Student: A tryptophan sits on the target's helical surface, a turn away from a phenylalanine. What surrounds it, and how does our minibinder meet it?

The target is a hepatic lectin-like protein from Engraulis encrasicolus: MRILEANLTDMTQRLESLQVSYDNATVVIRTLEANLTDVQEEAWEKFSDGWKYFNGNYYYFPTDRKTWADSRDACVTMGGHLVIIETQEEQYFLQEQKPDNYCWIGLTDSAKEGEWRWVDNTLLNNNITFWAGSQPDGNDPLGQDCIGLWTFTNTGQLLWDDKYCGLEDIYICEASI

The starting binder is: MKKKKKKKKKKEERKEGFKKYMLDKAKKLLKNIFDSLGNDFDEIIYEIALEVIEKKIDKPLEQ

Backbone model:
């Protein structure tokens, strides 16, 4: 009698533990599916529109030409910002996309001459830069300088080059996940 | 002919980007779900959930 009662108690406790584990797994999977369903339609729309994914961010390469300020505003309208390059891997990814022309990025000294800031108002990290040759020259007689990417014809190397912000060029948008 | 090949390559790149995004999102969400439940991370449930999502993502993309 006592041995049977102990076995029944043990089996009952095992069944309860298994039920809890099953309920936890069910909640996890259902919650995951519900959250992914919410984002799947938006994500598919972005990728169908031509956005590319790299390391937690979307990137879009419009073909229209705009001033730096208009490019900034266009990216914001699309739910993002002009691209901010924080890592060598990010720079290399952009290089692999082989942009056809000079492309605006989210870097300018318009707020304070000689002080380069990203569109999120963070200062340029001088340890992670990809300047072409003697850039930045910093002394544009027409005023503030803005930064874009330019491909060196002989190497295919994508580098940073400063230009007058009022020139119209293509641009690169970035959006976070 | 080159236009058709370039268009097919872009379609494949978009599918690959979409799949990678959805899997990365699933991984982040799973960690947040475990945190919100107040339970220890369960690697078995984590891997099962990722496999379920991966198969669902692949299946619609084949249409």
């Amino acid at each position: 009698m006592r041995i049977l009662e102990a076995n029944l108690t043990d089996m009952t406790q095992r069944l309860e533990s298994l039920q809890v584990s099953y309920d936890n797994a069910t909640v996890v999977i259902r919650t995951l599916e519900a959250n992914l369903t919410d984002v799947q339609e938006e994500a598919w729309e972005k990728f169908s529109d031509g956005w590319k994914y790299f390391n937690g961010n979307y990137y879009y390469f419009p073909t229209d030409r705009k001033t730096w300020a208009d490019s900034r505003d266009a990216c914001v309208t699309m739910g993002g910002h002009l691209v901010i390059i924080e890592t060598q891997e990010e720079q290399y990814f952009l290089q692999e996309q082989k942009p056809d022309n000079y492309c605006w990025i989210g870097l300018t000294d318009s707020a304070k001459e000689g002080e380069w800031r990203w569109v999120d108002n963070t200062l340029l990290n001088n340890n992670i830069t990809f300047w072409a040759g003697s850039q930045p020259d910093g002394n544009d007689p027409l005023g503030q300088d803005c930064i874009g990417l330019w491909t060196f014809t002989n190497t295919g190397q994508l580098l940073w080059d400063d230009k007058y912000c009022g020139l119209e060029d293509i641009y690169i948008c970035e959006a976070s996940i | 002919m080159k236009k058709k090949k370039k268009k097919k390559k872009k379609k494949e790149e978009r599918k690959e980007g979409f799949k990678k995004y959805m899997l990365d999102k699933a991984k982040k969400l799973l960690k947040n779900i475990f945190d919100s439940l107040g339970n220890d991370f369960d690697e078995i449930i984590y891997e099962i959930a990722l496999e379920v999502i991966e198969k669902k993502i692949d299946k619609p993309l084949e249409q």

Tutor: The target's Trp44 and Phe47 lie between Tyr53 and a hydrophobic stripe of Val28, Leu32 and Leu36. The binder's first helix spans this surface, and its second flanks the stripe. Every structure here is predicted, and every change in binding is computed rather than measured.

Student: What do G17N and E43P do?

Tutor: Computed binding goes up, making this mutant the incumbent, the design we build on. Where glycine offered little, binder Asn17 meets the target's Phe47 and Lys52 and hydrogen-bonds to its Tyr53 backbone. Binder position 43 has no lasting contact either way, so Asn17 is the likelier contributor.

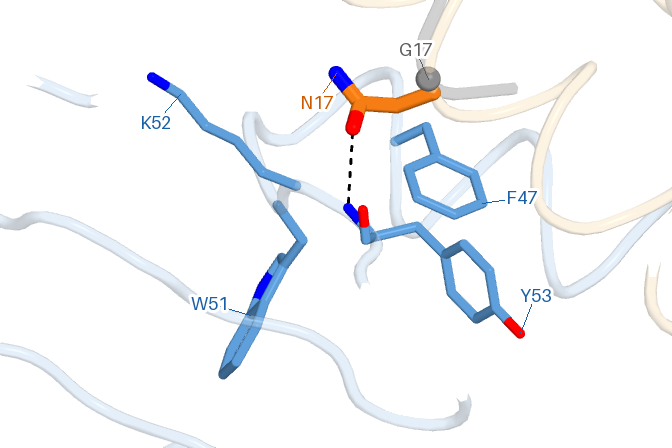
G17N, with the old residue gray, the new orange, and target Phe47, Trp51, Lys52 and Tyr53 blue. Throughout, dashed lines are the polar contacts of just the one model drawn; a bond that most other predictions lack is treated as absent in the text.

Student: And M22L, I53G, K59F and L61F?

Tutor: They are computed to be unfavorable. Binder Gly53 only grazes target Leu32 and Leu36, which isoleucine covered, and binder position 22 trades target Leu36 for Val39. Neither phenylalanine finds a steady partner. Thinner cover of the stripe may explain the drop.

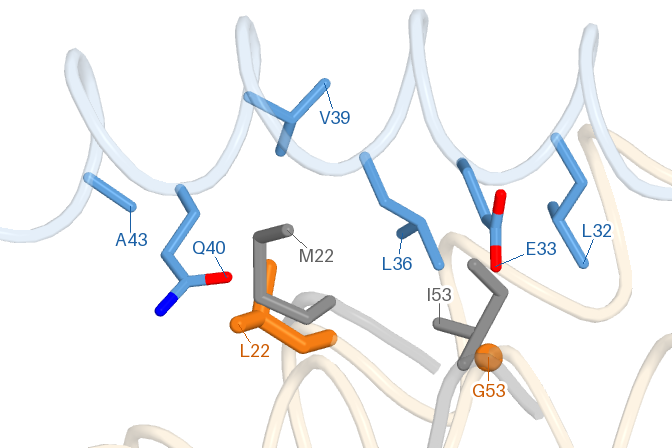
M22L and I53G beside target Leu32, Leu36, Val39 and Gln40.

Student: What about L37A with L61I?

Tutor: Computed binding goes down. Shortening binder Leu37 removes its contact with target Val27. Binder Ile61 reaches target Gln40 and Trp44, apparently without compensating.

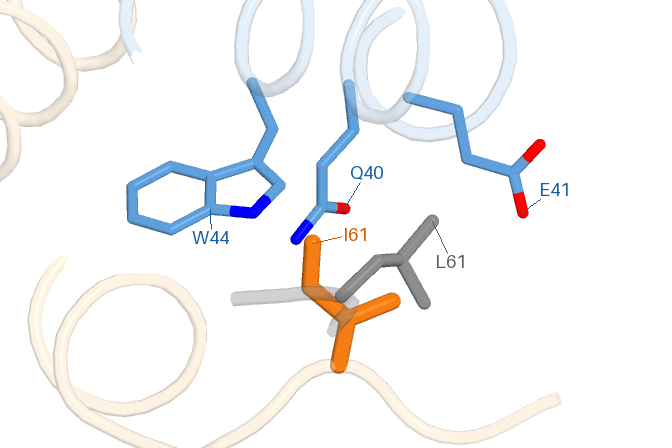
L61I near target Gln40, Glu41 and Trp44.

Student: How do D24S and A26L fare?

Tutor: They are computed to be strongly unfavorable, and the binder cannot be placed reliably. In the incumbent, Asp24 hydrogen-bonds to target Tyr53, and Ala26 nestles against target Leu32 and Leu36. Serine may fall short, or leucine may crowd the stripe.

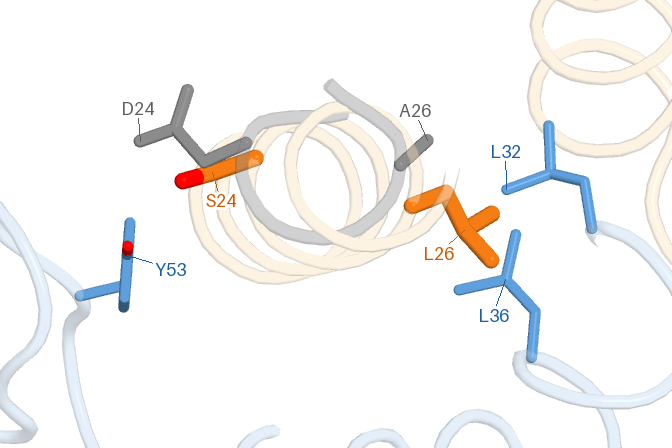
D24S and A26L laid onto the incumbent's pose, with target Leu32, Leu36 and Tyr53.

Student: L30K, I45S, L61V and E62L?

Tutor: Computed binding falls. Binder position 30 lets go of target Leu32, and binder position 45 keeps target Ala25 but loses Asn24 and Val28. Polar replacements probably suit this greasy stretch poorly.

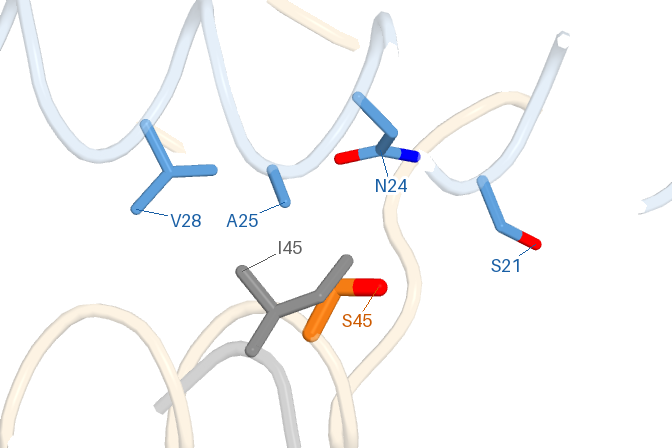
I45S facing target Asn24, Ala25 and Val28.

Student: What happens with F18V and N39D?

Tutor: Computed binding goes down sharply. Binder Phe18 spans target Gln40, Ala43, Trp44 and Phe47, whereas valine reaches only Ala43 and Trp44, plausibly leaving a gap. Binder position 39 also loses its faint touch on target Asn24.

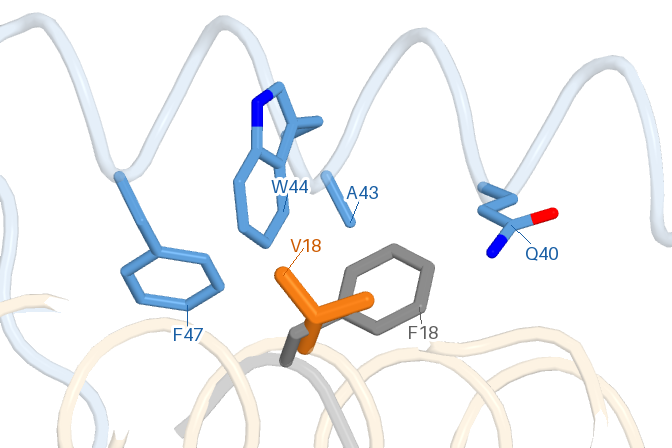
F18V among target Gln40, Ala43, Trp44 and Phe47.

Student: And R14A, K20L, I33A and N39L?

Tutor: This mutant is computed to be favorable and becomes the incumbent. Binder Leu39 rests against target Asn24, which asparagine only brushed, and binder Ala14 keeps target Phe47 while exchanging Ser48 for Trp44. Binder Ala33 sheds contacts and Leu20 stays marginal, so not every mutation necessarily helps.

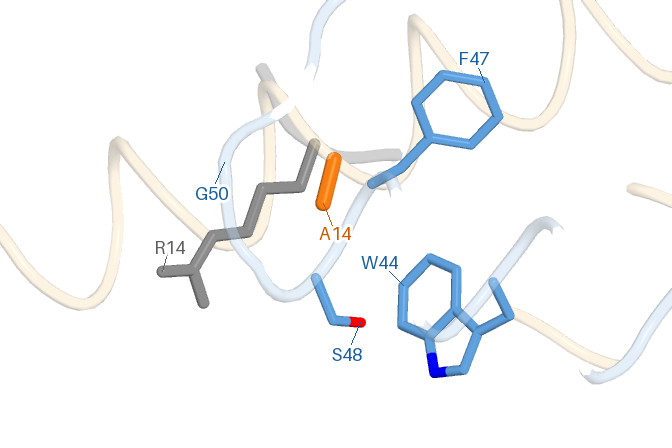
R14A beside target Trp44, Phe47 and Ser48.

Student: What of F18L and L20N?

Tutor: The pair is computed to be unfavorable. Binder Leu18 keeps the ring's partners, and position 20 still skims target Tyr53, so these contacts explain little. Perhaps an aromatic ring fills the space better.

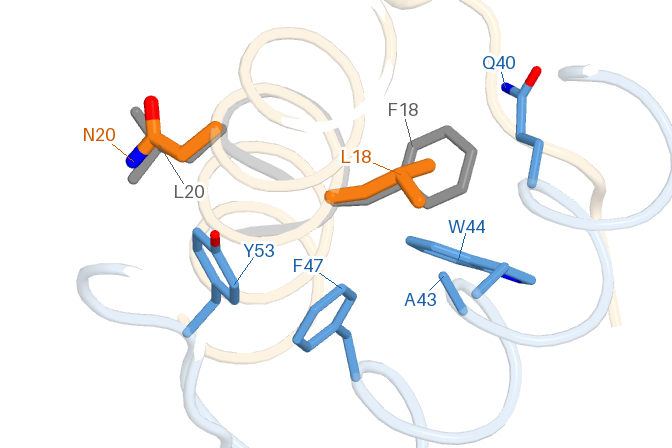
F18L and L20N with target Trp44, Phe47 and Tyr53.

Student: A14I, L20W, D24N and I45L?

Tutor: Computed binding drops steeply. Binder Asn24 loses aspartate's hydrogen bond to target Tyr53, and binder Leu45 retains only target Ala25. The binder's Asn17 also loses its bond to the target backbone. Charge and branching may matter even in such conservative swaps.

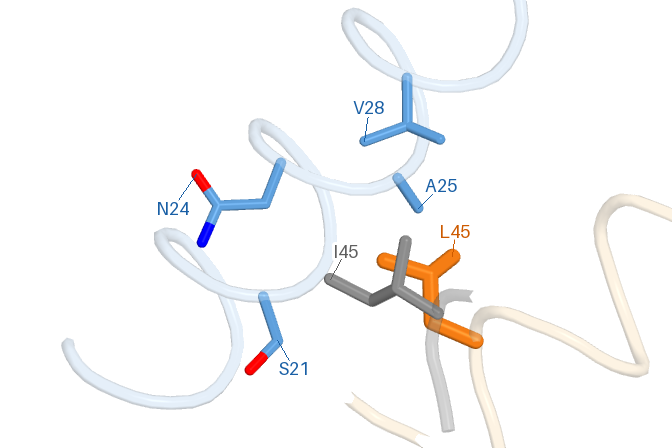
I45L near target Asn24, Ala25 and Val28.

Student: How about K25D and L39E?

Tutor: They are computed to be very unfavorable, leaving no trustworthy arrangement to inspect. Binder Lys25 lies against target Leu36 and Val39 in the incumbent, presumably using its hydrocarbon stem, which aspartate cannot imitate. Glutamate meanwhile replaces the leucine beside target Asn24.

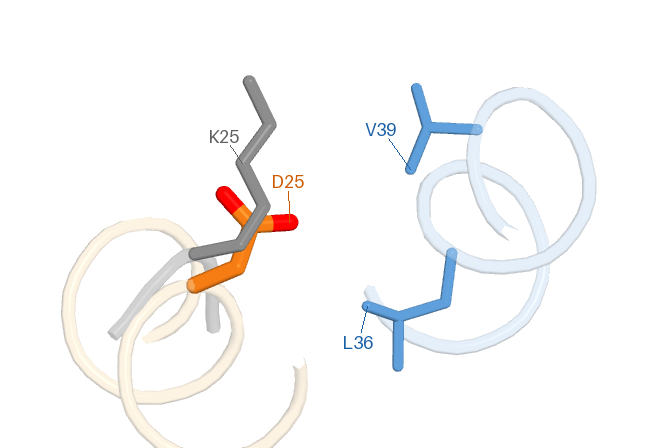
K25D with target Leu36 and Val39.

Student: And A14F, N17D, A49G and L61I?

Tutor: Computed binding goes down. Binder Phe14 keeps alanine's partners and Asp17 preserves the bond to the target backbone, but Ile61 leaves target Trp44 for Gln40. Glycine might also loosen the second helix; the cause is unclear.

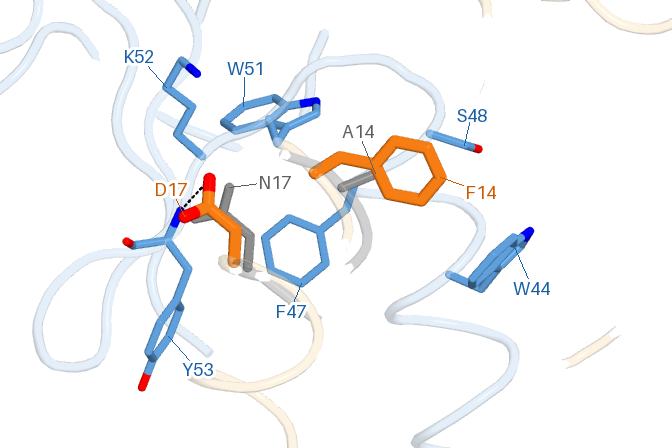
N17D and A14F beside target Trp44, Phe47, Lys52 and Tyr53.

Student: What do N17F and L20W give?

Tutor: Lower computed binding. Binder Phe17 touches a broad patch and Trp20 gains a backbone hydrogen bond with target Tyr58. However, the bond to target Tyr53's backbone disappears, and binder Phe18 and Tyr21 lose target Phe47. The added bulk seems to displace useful contacts.

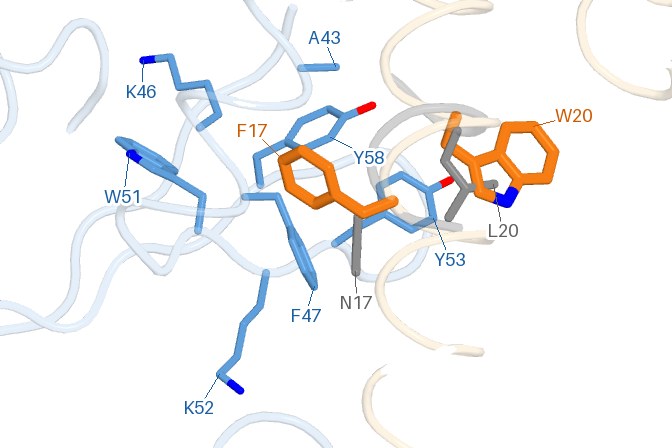
N17F and L20W among target Phe47, Lys52, Tyr53 and Tyr58.

Student: A14F again, with A26E?

Tutor: That is computed to be highly unfavorable, with no dependable placement. Phe14 appeared earlier in a binder that still docked, so suspicion falls on binder Glu26, which would push a charge toward target Leu32 and Leu36.

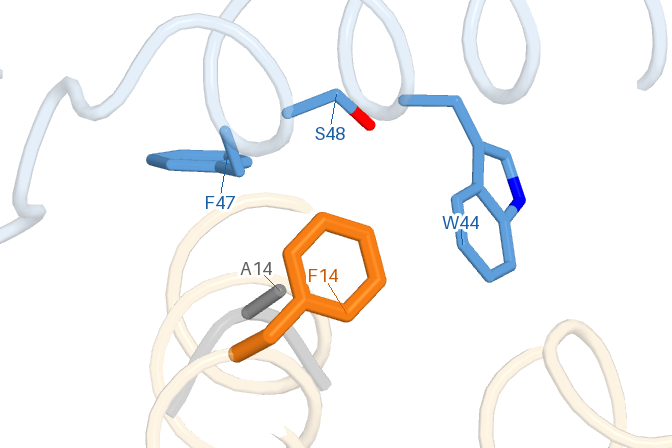
A14F near target Trp44, Phe47 and Ser48.

Student: What about N17P, F18M, F34D and L39M?

Tutor: Computed binding plunges, and the new contacts are too uncertain to read. Proline could disrupt the first helix, while the binder gives up rings that met target Trp44 and Val28. Their effects cannot be separated.

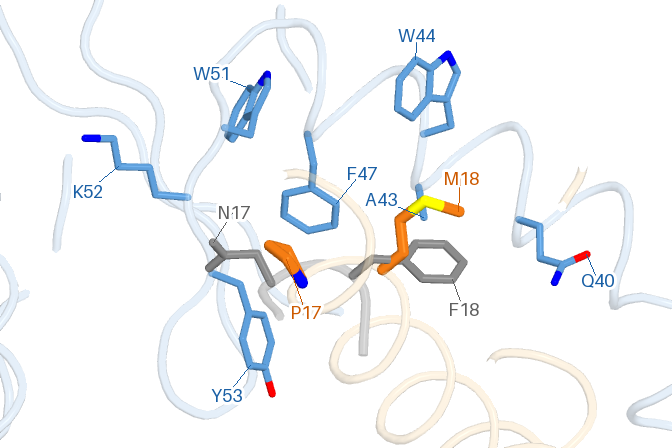
F18M and N17P with target Trp44, Phe47, Lys52 and Tyr53.

Student: And E16K with L37N?

Tutor: Computed binding goes up, giving a new incumbent. Binder Asn37 keeps target Val27, releases Val28 and gains a hydrogen bond to Thr31, whose hydroxyl suits an amide. Binder Lys16 makes no stable contact, though its charge could contribute.

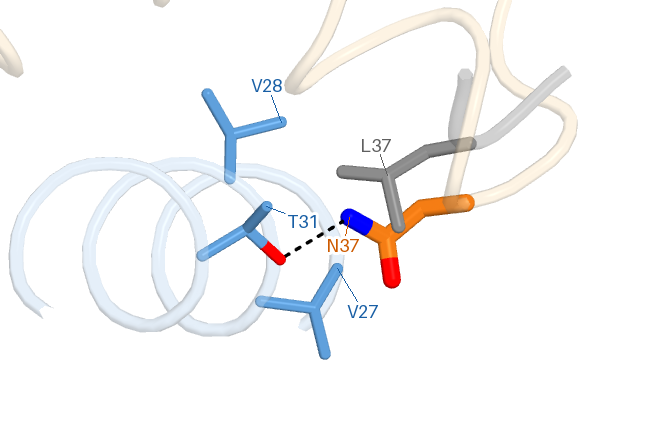
L37N beside target Val27, Val28 and Thr31.

Student: How do K10E and L39Q compare?

Tutor: They are computed to be strongly unfavorable. Binder Gln39 only brushes target Asn24, and binder Phe34 loses target Val28. Binder Lys10 hovered by target Asp49, so glutamate there may be repelled.

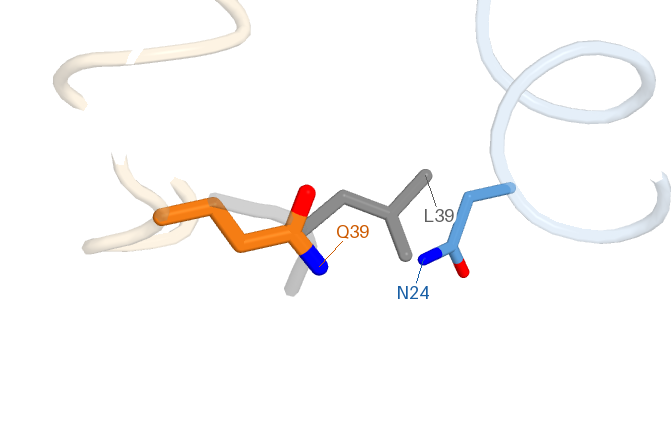
L39Q by target Asn24, with the old binder laid onto the new pose.

Student: K10L, A26P, N37H and L61F?

Tutor: Computed binding goes far down. Binder His37 and Phe61 preserve their predecessors' contacts, but Pro26 loses target Leu32 and may distort the helix. Binder Leu10 has no steady partner, and Glu13 loses its salt bridge to target Lys52.

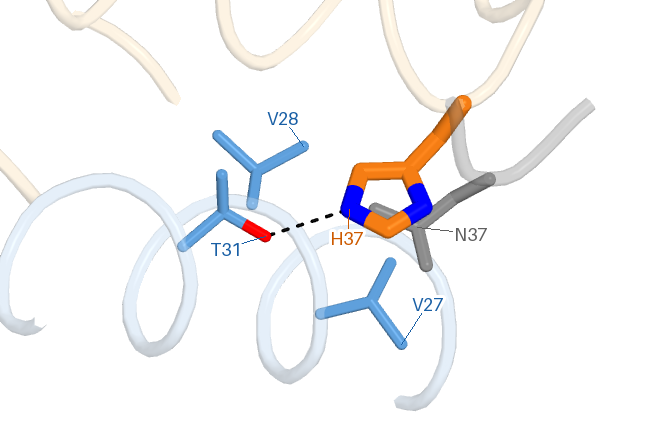
N37H facing target Val27, Val28 and Thr31.

Student: Which design is best overall?

Tutor: The incumbent carrying R14A, E16K, G17N, K20L, I33A, L37N, N39L and E43P, whose computed binding is far above the start's: MKKKKKKKKKKEEAKKNFKLYMLDKAKKLLKNAFDSNGLDFDPIIYEIALEVIEKKIDKPLEQ

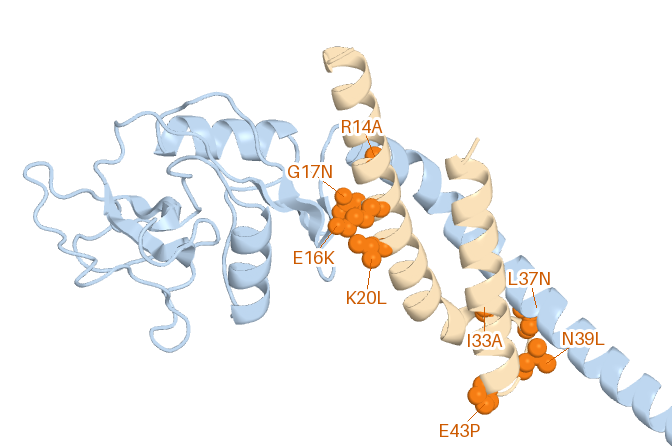
The final complex, with the target pale blue, the binder pale orange and mutated side chains as orange spheres.

Student: So what does this target want?

Tutor: The predictions favor hydrophobic cover with well-placed polar partners, although grouped mutations leave individual roles inferred. Around target Trp44 and Phe47, they favor the binder's aromatic Phe18, with Tyr21 alongside. Target Tyr53 takes hydrogen bonds from binder Asn17 and Asp24.

Along the stripe, the favored binder offers a small Ala26, a long-stemmed Lys25, and nonpolar Met22, Leu30, Phe34, Ile45 and Ile53. Its Asn37 bonds to target Thr31, its Leu39 covers target Asn24, and its Glu13 and Lys56 pair with target Lys52 and Glu33.

In the binder, the predictions argue against shrinking Phe18, bulk at 17 or 26, proline within the first helix, and trading the stripe's hydrophobic cover for charge.